# Tuning a helical minibinder against a DNA repair methyltransferase

Our starting design is a 69-residue minibinder that lays its second and third helices against methylated-DNA--protein-cysteine methyltransferase from an Acidobacteriota bacterium. The structures here are computer models, and every effect on binding is an estimate that no experiment has tested.

Target sequence: MDDKPNASKARAGRPVVRFGSLETPIGSVFVAISNSGLFDVAFGVTNQVRYVARLGTRVERALPDRRAVSGVLDQLDSYFSGNVTRFSIPLDLRVPTDFTYRVLRNASRIPFGRTMSYGEIAKRVDSPCASRAVGGALGRNPLPIVIPCHRVIRGDGSIGGFTGGLDIKKHLLRLEGHLV

Starting design: FDSPEYRRRIERMDTPEAYEDALQELAQLLLDFEEEARRDGRNAEERIQRFENVAARLFDLAAERLAAL

A model of the two together, with the target as the first chain:
């Protein structure tokens, strides 16, 4: 039985989340956890007022609680230090469409240090002509870094887009050993 | 924020729960201010950033005060 759908009744219950942040080489990274797992990861946000504003109506309430998210923050710290290549965190992945979910699932399978093209992802989700739509779906990733949308690049080897800005994408790829 | 209102907001955040409630309120005020500033258009992003910096500093000071209690 699939316990991950967010297209029906899951949206009626906005969660209470607990959140905290970590300073990293790409700036502050904020994370939020629900009762079901990691709910949000954000960069480009420098303070908790902006972070709570960004969460908006996606949550019932956001509570600062660094202790509650310390496990997530520890894994992120290890990732940015080059000491961890995988995250072991339950996910509360809420996306509006099955297409977006399938794109993100396929992106999550790309190993640390590897990349895949938008076209290759499109083929894996049985929509081989949908490379632009794959880019859109990746842009809606609520769990960047943990679901590694930065590992999806163009077929010609050029970097492509990234919601948080190309400087961050380049940093993450360089951290993982890629020439960007 | 002017100086008296700023101080009153800090003083009201004398428990963790009061801090959390104020944070929700200020996040909503930020959203309201953004909408208003962008509707007005003049120096909207600079004005939004100034509001946001004041709000963030408010919570930094409140956290310091709360820790001292």
């Amino acid at each position: 039985m699939d316990d991950k759908p967010n297209a029906s009744k899951a949206r009626a219950g906005r969660p209470v989340v607990r959140f905290g942040s970590l300073e990293t080489p790409i700036g502050s990274v904020f994370v939020a956890i629900s009762n079901s797992g990691l709910f949000d990861v954000a960069f480009g946000v420098t303070n908790q007022v902006r972070y709570v504003a960004r969460l908006g109506t996606r949550v019932e309430r956001a509570l600062p609680d660094r202790r509650a998210v310390s496990g997530v923050l520890d894994q992120l710290d290890s990732y940015f230090s080059g000491n961890v290549t995988r995250f072991s965190i339950p996910l509360d992945l809420r996306v509006p469409t099955d297409f977006t979910y399938r794109v993100l699932r396929n992106a999550s399978r790309i190993p640390f240090g590897r990349t895949m093209s938008y076209g290759e992802i499109a083929k894996r989700v049985d929509s081989p002509c949908a490379s632009r739509a794959v880019g859109g779906a990746l842009g809606r990733n609520p769990l960047p870094i943990v679901i590694p949308c930065h590992r999806v690049i163009r077929g010609d080897g050029s970097i492509g887009g990234f919601t948080g800005g190309l400087d961050i994408k380049k940093h993450l790829l360089r951290l993982e050993g890629h020439l960007v | 924020f002017d100086s008296p209102e700023y101080r009153r907001r800090i003083e009201r955040m004398d428990t963790p729960e009061a801090y959390e409630d104020a944070l929700q309120e200020l996040a909503q005020l930020l959203l309201d201010f953004e909408e208003e500033a962008r509707r007005d258009g003049r120096n909207a992003e600079e004005r939004i950033q100034r509001f946001e910096n004041v709000a963030a500093r408010l919570f930094d000071l409140a956290a310091e005060r709360l820790a001292a209690l």

The site on the target combines a helix (Q48, V49, R50, V52, A53), the loop residue N47 and some strand residues (F19 and R61 to P64). The binder's helix 2 runs across it, from Y19 and E20 near the strands, through L23, A27, L30 and L31 along the target's helix, to E34 at the target's R50. Helix 3 adds E52, A55, A56 and F59 around the target's N47, V49 and R50.

Each step mutates the working design, meaning the best one so far, and is compared with it.

## Step 1: Position 30

With L to A at position 30, the predicted interface is likely worse than the starting design's. L30, in helix 2, rests against the target's V49 and R50, which alanine hardly reaches. Elsewhere, the binder's F59 gains contact with the target's F19, Q48 and V52, while Y19 loses its hold on the target and L23 slips off the target's F19. The lost nonpolar cover at position 30 is the likeliest cost, and leucine stays.

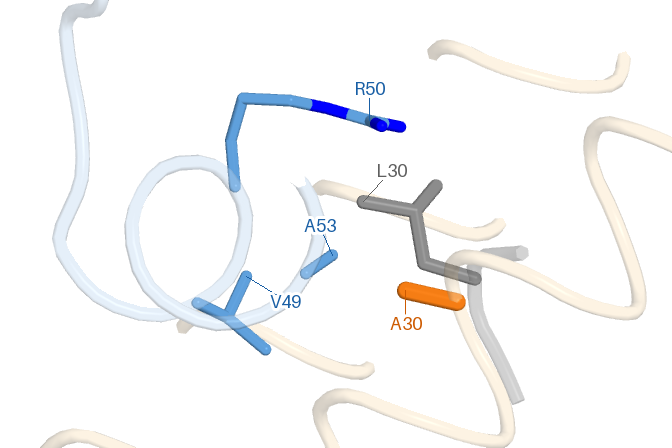
L to A at position 30 beside the target's V49, R50 and A53, with the old side chain gray, the new one orange and target residues blue. Here and below, any dashes link polar atoms that lie close in one sampled model; a bond that most other predictions lack is treated as absent in the text.

## Step 2: Position 20

With E to G at position 20, the binder's predicted affinity stays about where it was. E20, in helix 2, lies against the target's L63 and P64, whereas glycine only grazes R61 and L63. The binder's F59, Y19 and L23 shift as in step 1, which suggests those shifts alone did not cause that decline. The glutamate side chain seems to add little, but with no gain, the mutation is not kept.

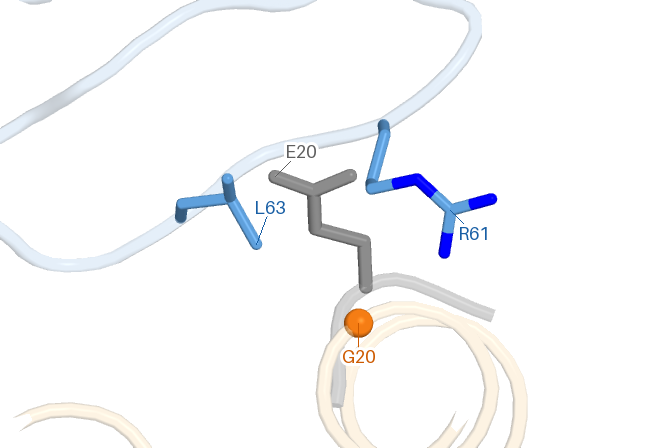
E to G at position 20 near the target's R61 and L63, with the old binder laid onto the new pose.

## Step 3: Positions 30 and 56

Relative to the working design, a variant with L to Q at position 30 and A to P at position 56 is predicted to bind far worse. The model finds no reliable placement for it. Glutamine puts a polar amide where leucine covered the target's V49, and proline may distort helix 3 where A56 met the target's N47. Either could be responsible, and both are dropped.

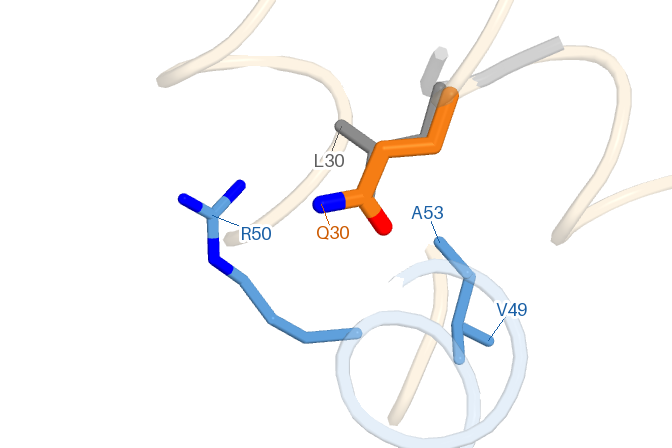
L to Q at position 30, with the target's V49, R50 and A53.

## Step 4: Position 30

Carrying L to K at position 30, the binder is expected to attach far less firmly. Its position on the target becomes uncertain, this time from a single mutation. Lysine brings a positive charge to a spot between the target's nonpolar V49 and positive R50, plausibly a poor match for both. L30 remains.

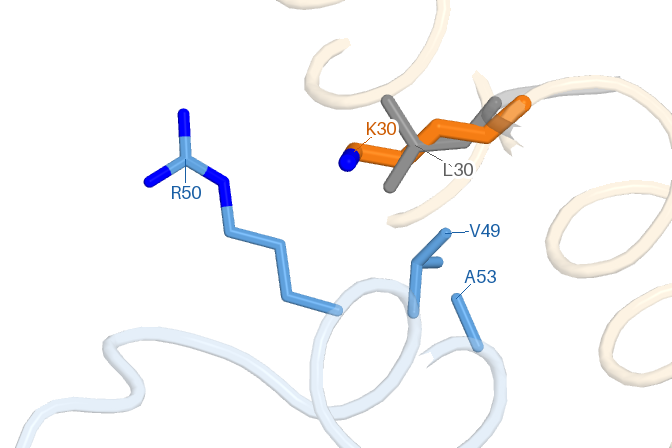
L to K at position 30, with the target's V49, R50 and A53.

## Step 5: Positions 23 and 52

With L to A at position 23 and E to R at position 52, the predicted interface is much worse, and no convincing complex emerges. The binder's L23 had nestled among the target's F19, Q48, V49, V52 and P64, a space alanine is probably too small to fill. E52 had hydrogen-bonded to the target's N47 and formed a salt bridge with R50, which arginine would tend to repel. The blame cannot be divided, and neither mutation is kept.

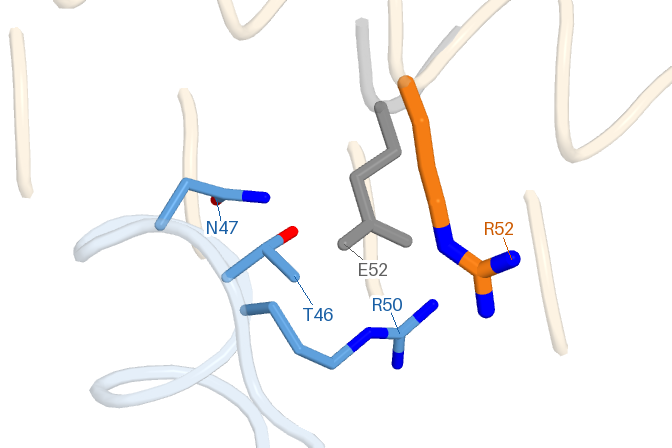
E to R at position 52 near the target's T46, N47 and R50, with the variant laid onto the earlier design's pose.

## Step 6: Position 45

With E to P at position 45, predicted affinity falls. Neither residue makes lasting contact with the target, so the contacts don't explain the result. Position 45 is in helix 3, and proline, which lacks a backbone NH, may disturb that helix. Glutamate stays.

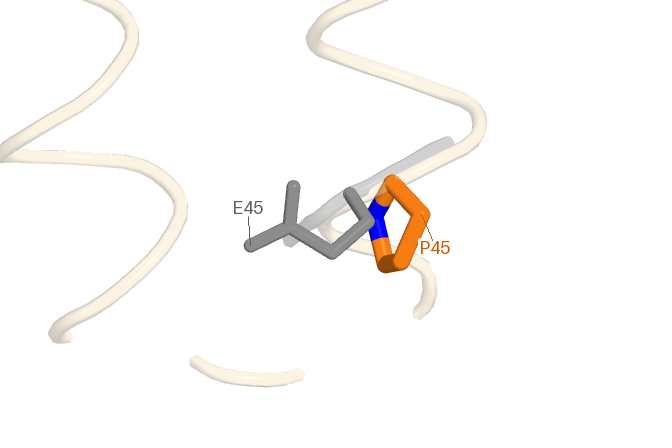
E to P at position 45, with no target residue close enough to draw.

## Step 7: Positions 19 and 30

A variant with Y to P at position 19 and L to Q at position 30 is predicted to bind far worse than the working design. It has no dependable pose. Proline cannot supply Y19's hydrogen bond to the target's Q48, and it may strain helix 2. Glutamine at position 30 is shared with step 3, which makes it a suspect, though neither step tests it alone. Both mutations are discarded.

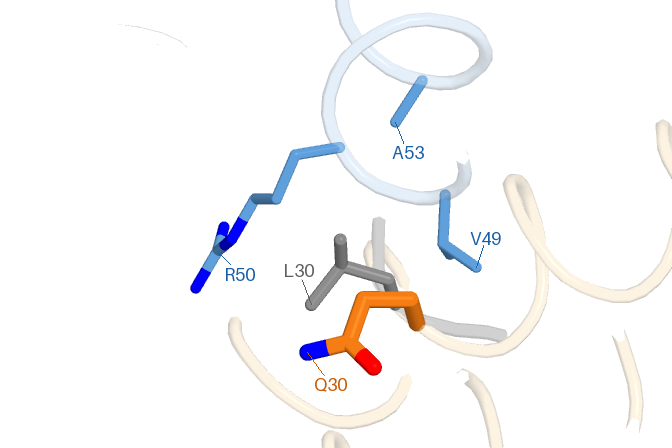
L to Q at position 30, shown against the target's V49, R50 and A53.

## Step 8: Position 30

Carrying L to E at position 30, the binder is expected to hold on much less firmly. A negative charge might seem a good partner for the target's R50, yet the model cannot settle on a bound arrangement. Since both charges fare badly here, what probably matters is a nonpolar side chain over the target's V49. The working design is still the starting one.

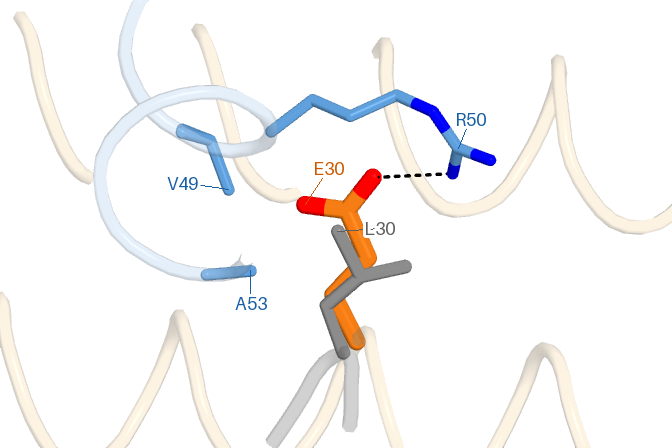
L to E at position 30, with the target's V49, R50 and A53.

## Step 9: Position 55

With A to L at position 55, the predicted interface is likely better than the working design's. Both residues reach from helix 3 to the target's V49, but leucine offers more nonpolar surface and probably covers the valine more fully. The binder's F59 also picks up contact with the target's Q48, while Y19 gives up its hydrogen bond to that residue. L55 joins the working design.

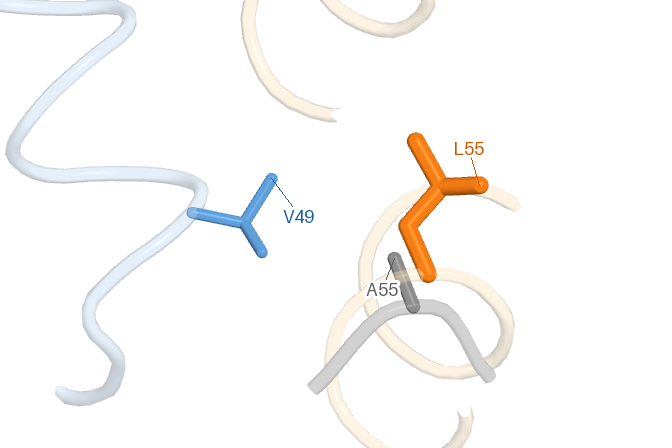
A to L at position 55, next to the target's V49.

## Step 10: Position 27

With A to Q at position 27, the modeled affinity drops. A27, in helix 2, fits against the target's V52 and A53, and glutamine keeps only V52. The binder also loses Q24's hydrogen bond to the target's A62 backbone and L55's contact with V49. The longer, polar side chain may be propping the two surfaces apart, and alanine is retained.

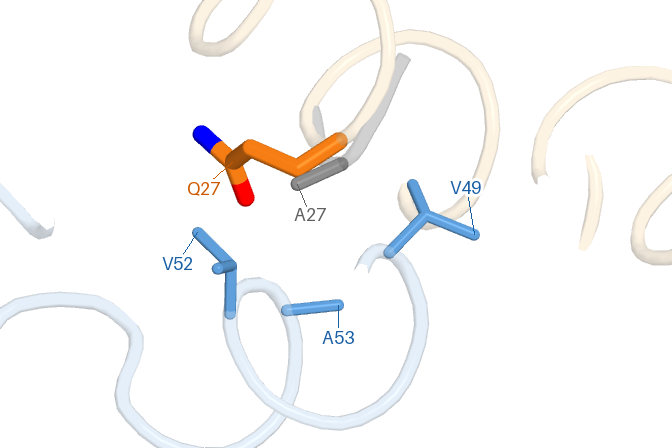
A to Q at position 27, with the target's V49, V52 and A53.

## Step 11: Positions 19 and 61

Relative to the working design, a variant with Y to L at position 19 and L to I at position 61 is predicted to bind better. By now the binder's Y19, in helix 2, has no consistent contact with the target, and neither does L61 in helix 3. The same goes for their replacements, so the contacts offer no explanation. A change in the binder's own packing is possible, but neither mutation can be credited alone. Both are carried forward.

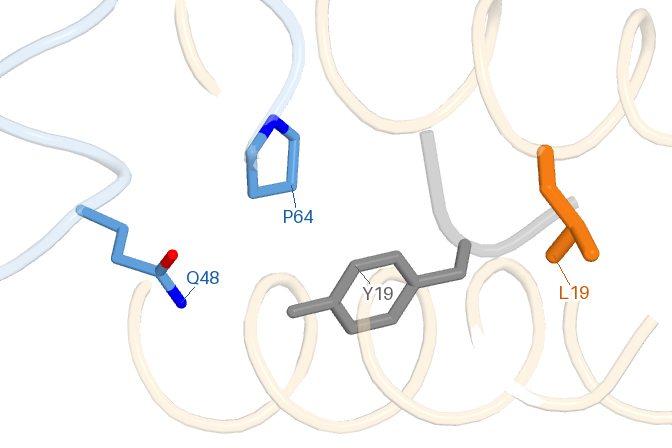
Y to L at position 19, with the target's Q48 and P64.

## Step 12: Positions 52 and 63

Carrying E to D at position 52 and A to W at position 63, the binder is expected to attach far less firmly. Aspartate keeps the hydrogen bond to the target's N47 and the salt bridge to R50, but no longer lies along that arginine. Further down helix 3, A63 only brushed the target's Q48 and P64, whereas tryptophan presses on P64. The binder's F59 trades the target's F19 for P64. The bulky ring, the shorter acid or both may upset the fit, and neither is kept.

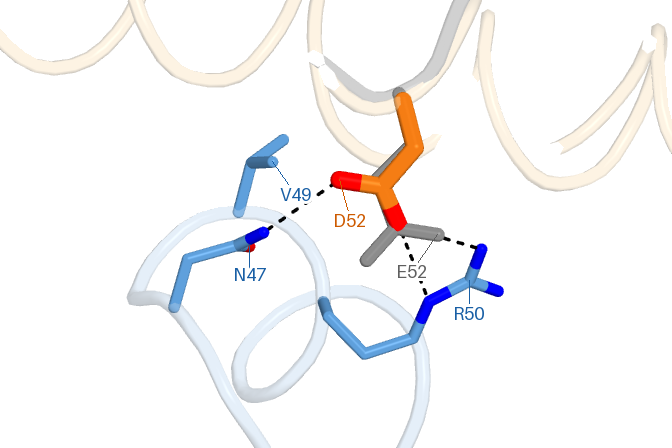
E to D at position 52, with the target's N47, V49 and R50.

## Step 13: Positions 55 and 63

With L to A at position 55 and A to V at position 63, the predicted interface is about equal to the working design's. Alanine still touches the target's V49, and valine now sits against P64. Because leucine outperformed alanine in step 9, valine may be making up for a loss at position 55, though it is not tested alone. The working design keeps L55 and A63.

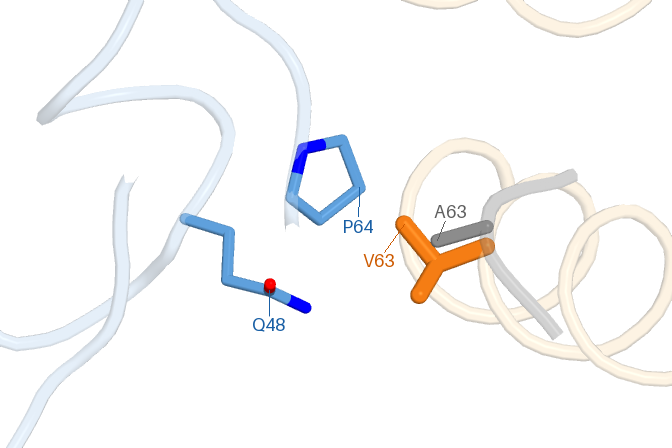
A to V at position 63, with the target's Q48 and P64.

## Step 14: Positions 30 and 34

With L to W at position 30 and E to D at position 34, computed affinity declines. Tryptophan lies on the target's R50 and A53 but leaves V49. Aspartate, one carbon shorter than glutamate, loses the salt bridge from helix 2 to the target's R50. Either loss could matter, and a new contact between the binder's A63 and the target's P64 does not make up for them. Both mutations are set aside.

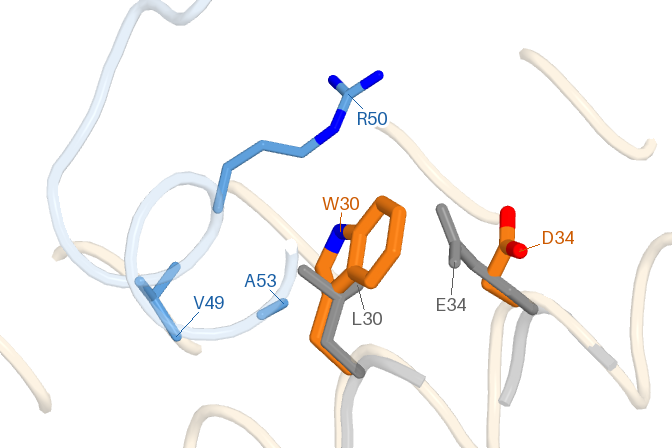
L to W at position 30 and E to D at position 34, with the target's V49, R50 and A53.

## Step 15: Positions 52 and 63

A variant with E to G at position 52 and A to S at position 63 is predicted to bind worse than the working design. Glycine gives up all of E52's interactions with the target's N47 and R50, merely skims V49, and may loosen helix 3. Serine, like alanine, only just reaches the target's Q48 and P64. That points toward position 52 without proving it, and neither mutation is adopted.

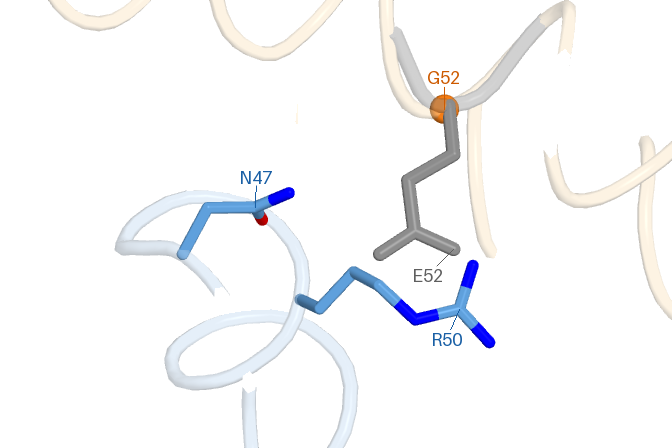
E to G at position 52, with the target's N47 and R50.

## Step 16: Positions 55 and 59

Carrying L to M at position 55 and F to M at position 59, the binder is expected to attach less firmly. M55 still meets the target's V49. F59, in helix 3, had spanned the target's F19, Q48, V49 and V52, and methionine keeps all but F19. The binder's A63 gains contact with the target's P64. Flexible methionines may fill this patch less snugly, though their separate effects are unknown. L55 and F59 stay.

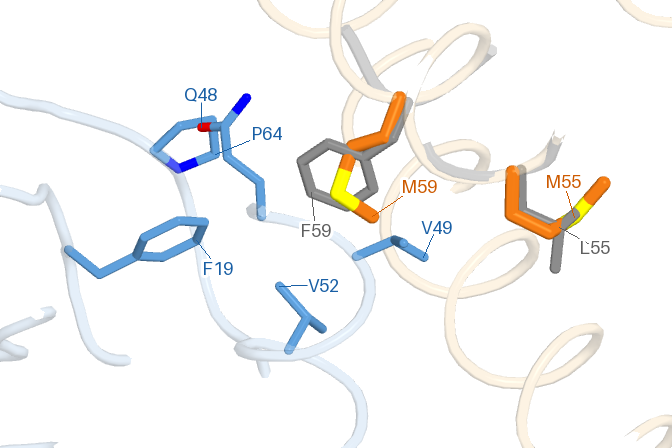
L to M at position 55 and F to M at position 59, with the target's F19, Q48, V49, V52 and P64.

## Step 17: Position 59

With F to E at position 59, the predicted interface is far worse. Glutamate touches the target's Q48 and V49 but loses F19 and V52. The binder's L23 moves onto the target's F19, V49 and V52, while hydrogen bonds disappear between E20's backbone and the target's R61, and between D60 and the target's Q48. Replacing an aromatic ring with a charge in this largely nonpolar patch is probably costly, and phenylalanine remains.

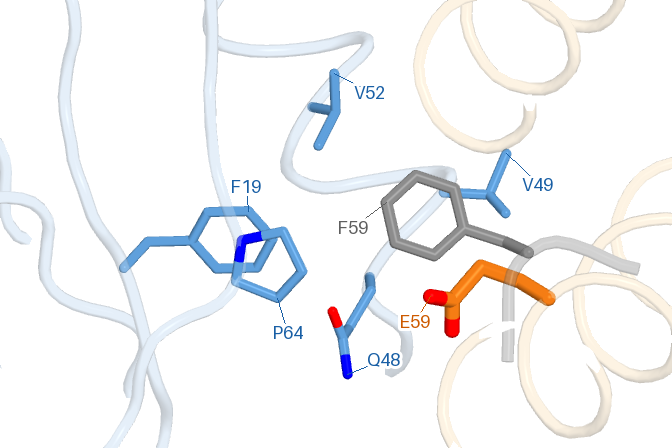
F to E at position 59, with the target's F19, Q48, V49, V52 and P64.

## Step 18: Position 52

With E to A at position 52, predicted affinity falls. Alanine still touches the target's R50 but can form neither the salt bridge to it nor the hydrogen bond to N47. This mutation comes alone and suits a helix well, so those polar interactions appear to be worth having. E52 stays.

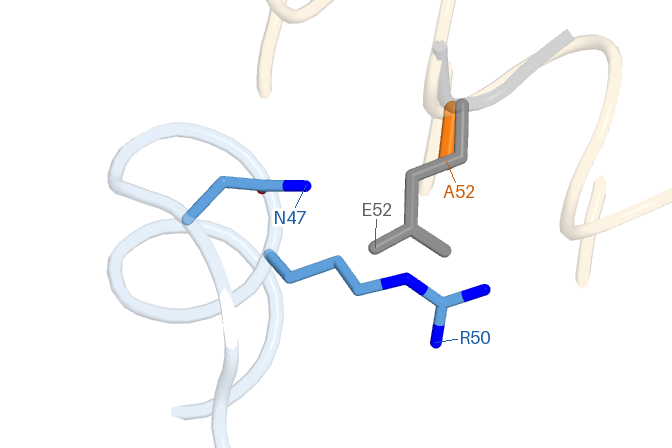
E to A at position 52, with the target's N47 and R50.

## What this target wants from a binder

The best design overall comes from step 11. It carries Y to L at position 19, A to L at position 55 and L to I at position 61, and it is predicted to bind far better than the starting design.

Final design: FDSPEYRRRIERMDTPEALEDALQELAQLLLDFEEEARRDGRNAEERIQRFENVLARLFDIAAERLAAL

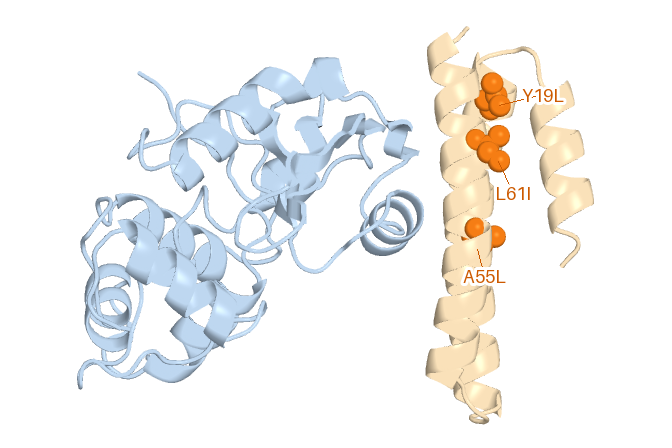
The whole final complex, with the target pale blue, the binder pale orange and the side chains that differ from the start as orange spheres.

The predictions favor nonpolar cover around the target's V49: leucine at binder positions 30 and 55, and phenylalanine at 59, which also reaches the target's F19 and V52. Position 27 appears to suit a small residue, fitted close against the target's V52 and A53.

Beside this patch, the models favor glutamate at position 52 to engage the target's N47 and R50, with E34 also pairing with R50, though E34 is never changed alone. The binder's D21, Q24 and D60 add polar links to the target's R61, A62 backbone and Q48, but their importance is untested. Position 20 tolerates losing its side chain, and the pairing of L19 with I61 is favored for reasons the contacts don't reveal.

Above all, the predictions argue against either charge at position 30 and a negative one at 59. They also disfavor shrinking L30, putting glutamine at 27, removing the acid at 52 and placing proline at 45. Glutamine at 30, alanine at 23, tryptophan at 30 or 63, and proline at 19 or 56 deserve caution, although each appears only alongside another mutation.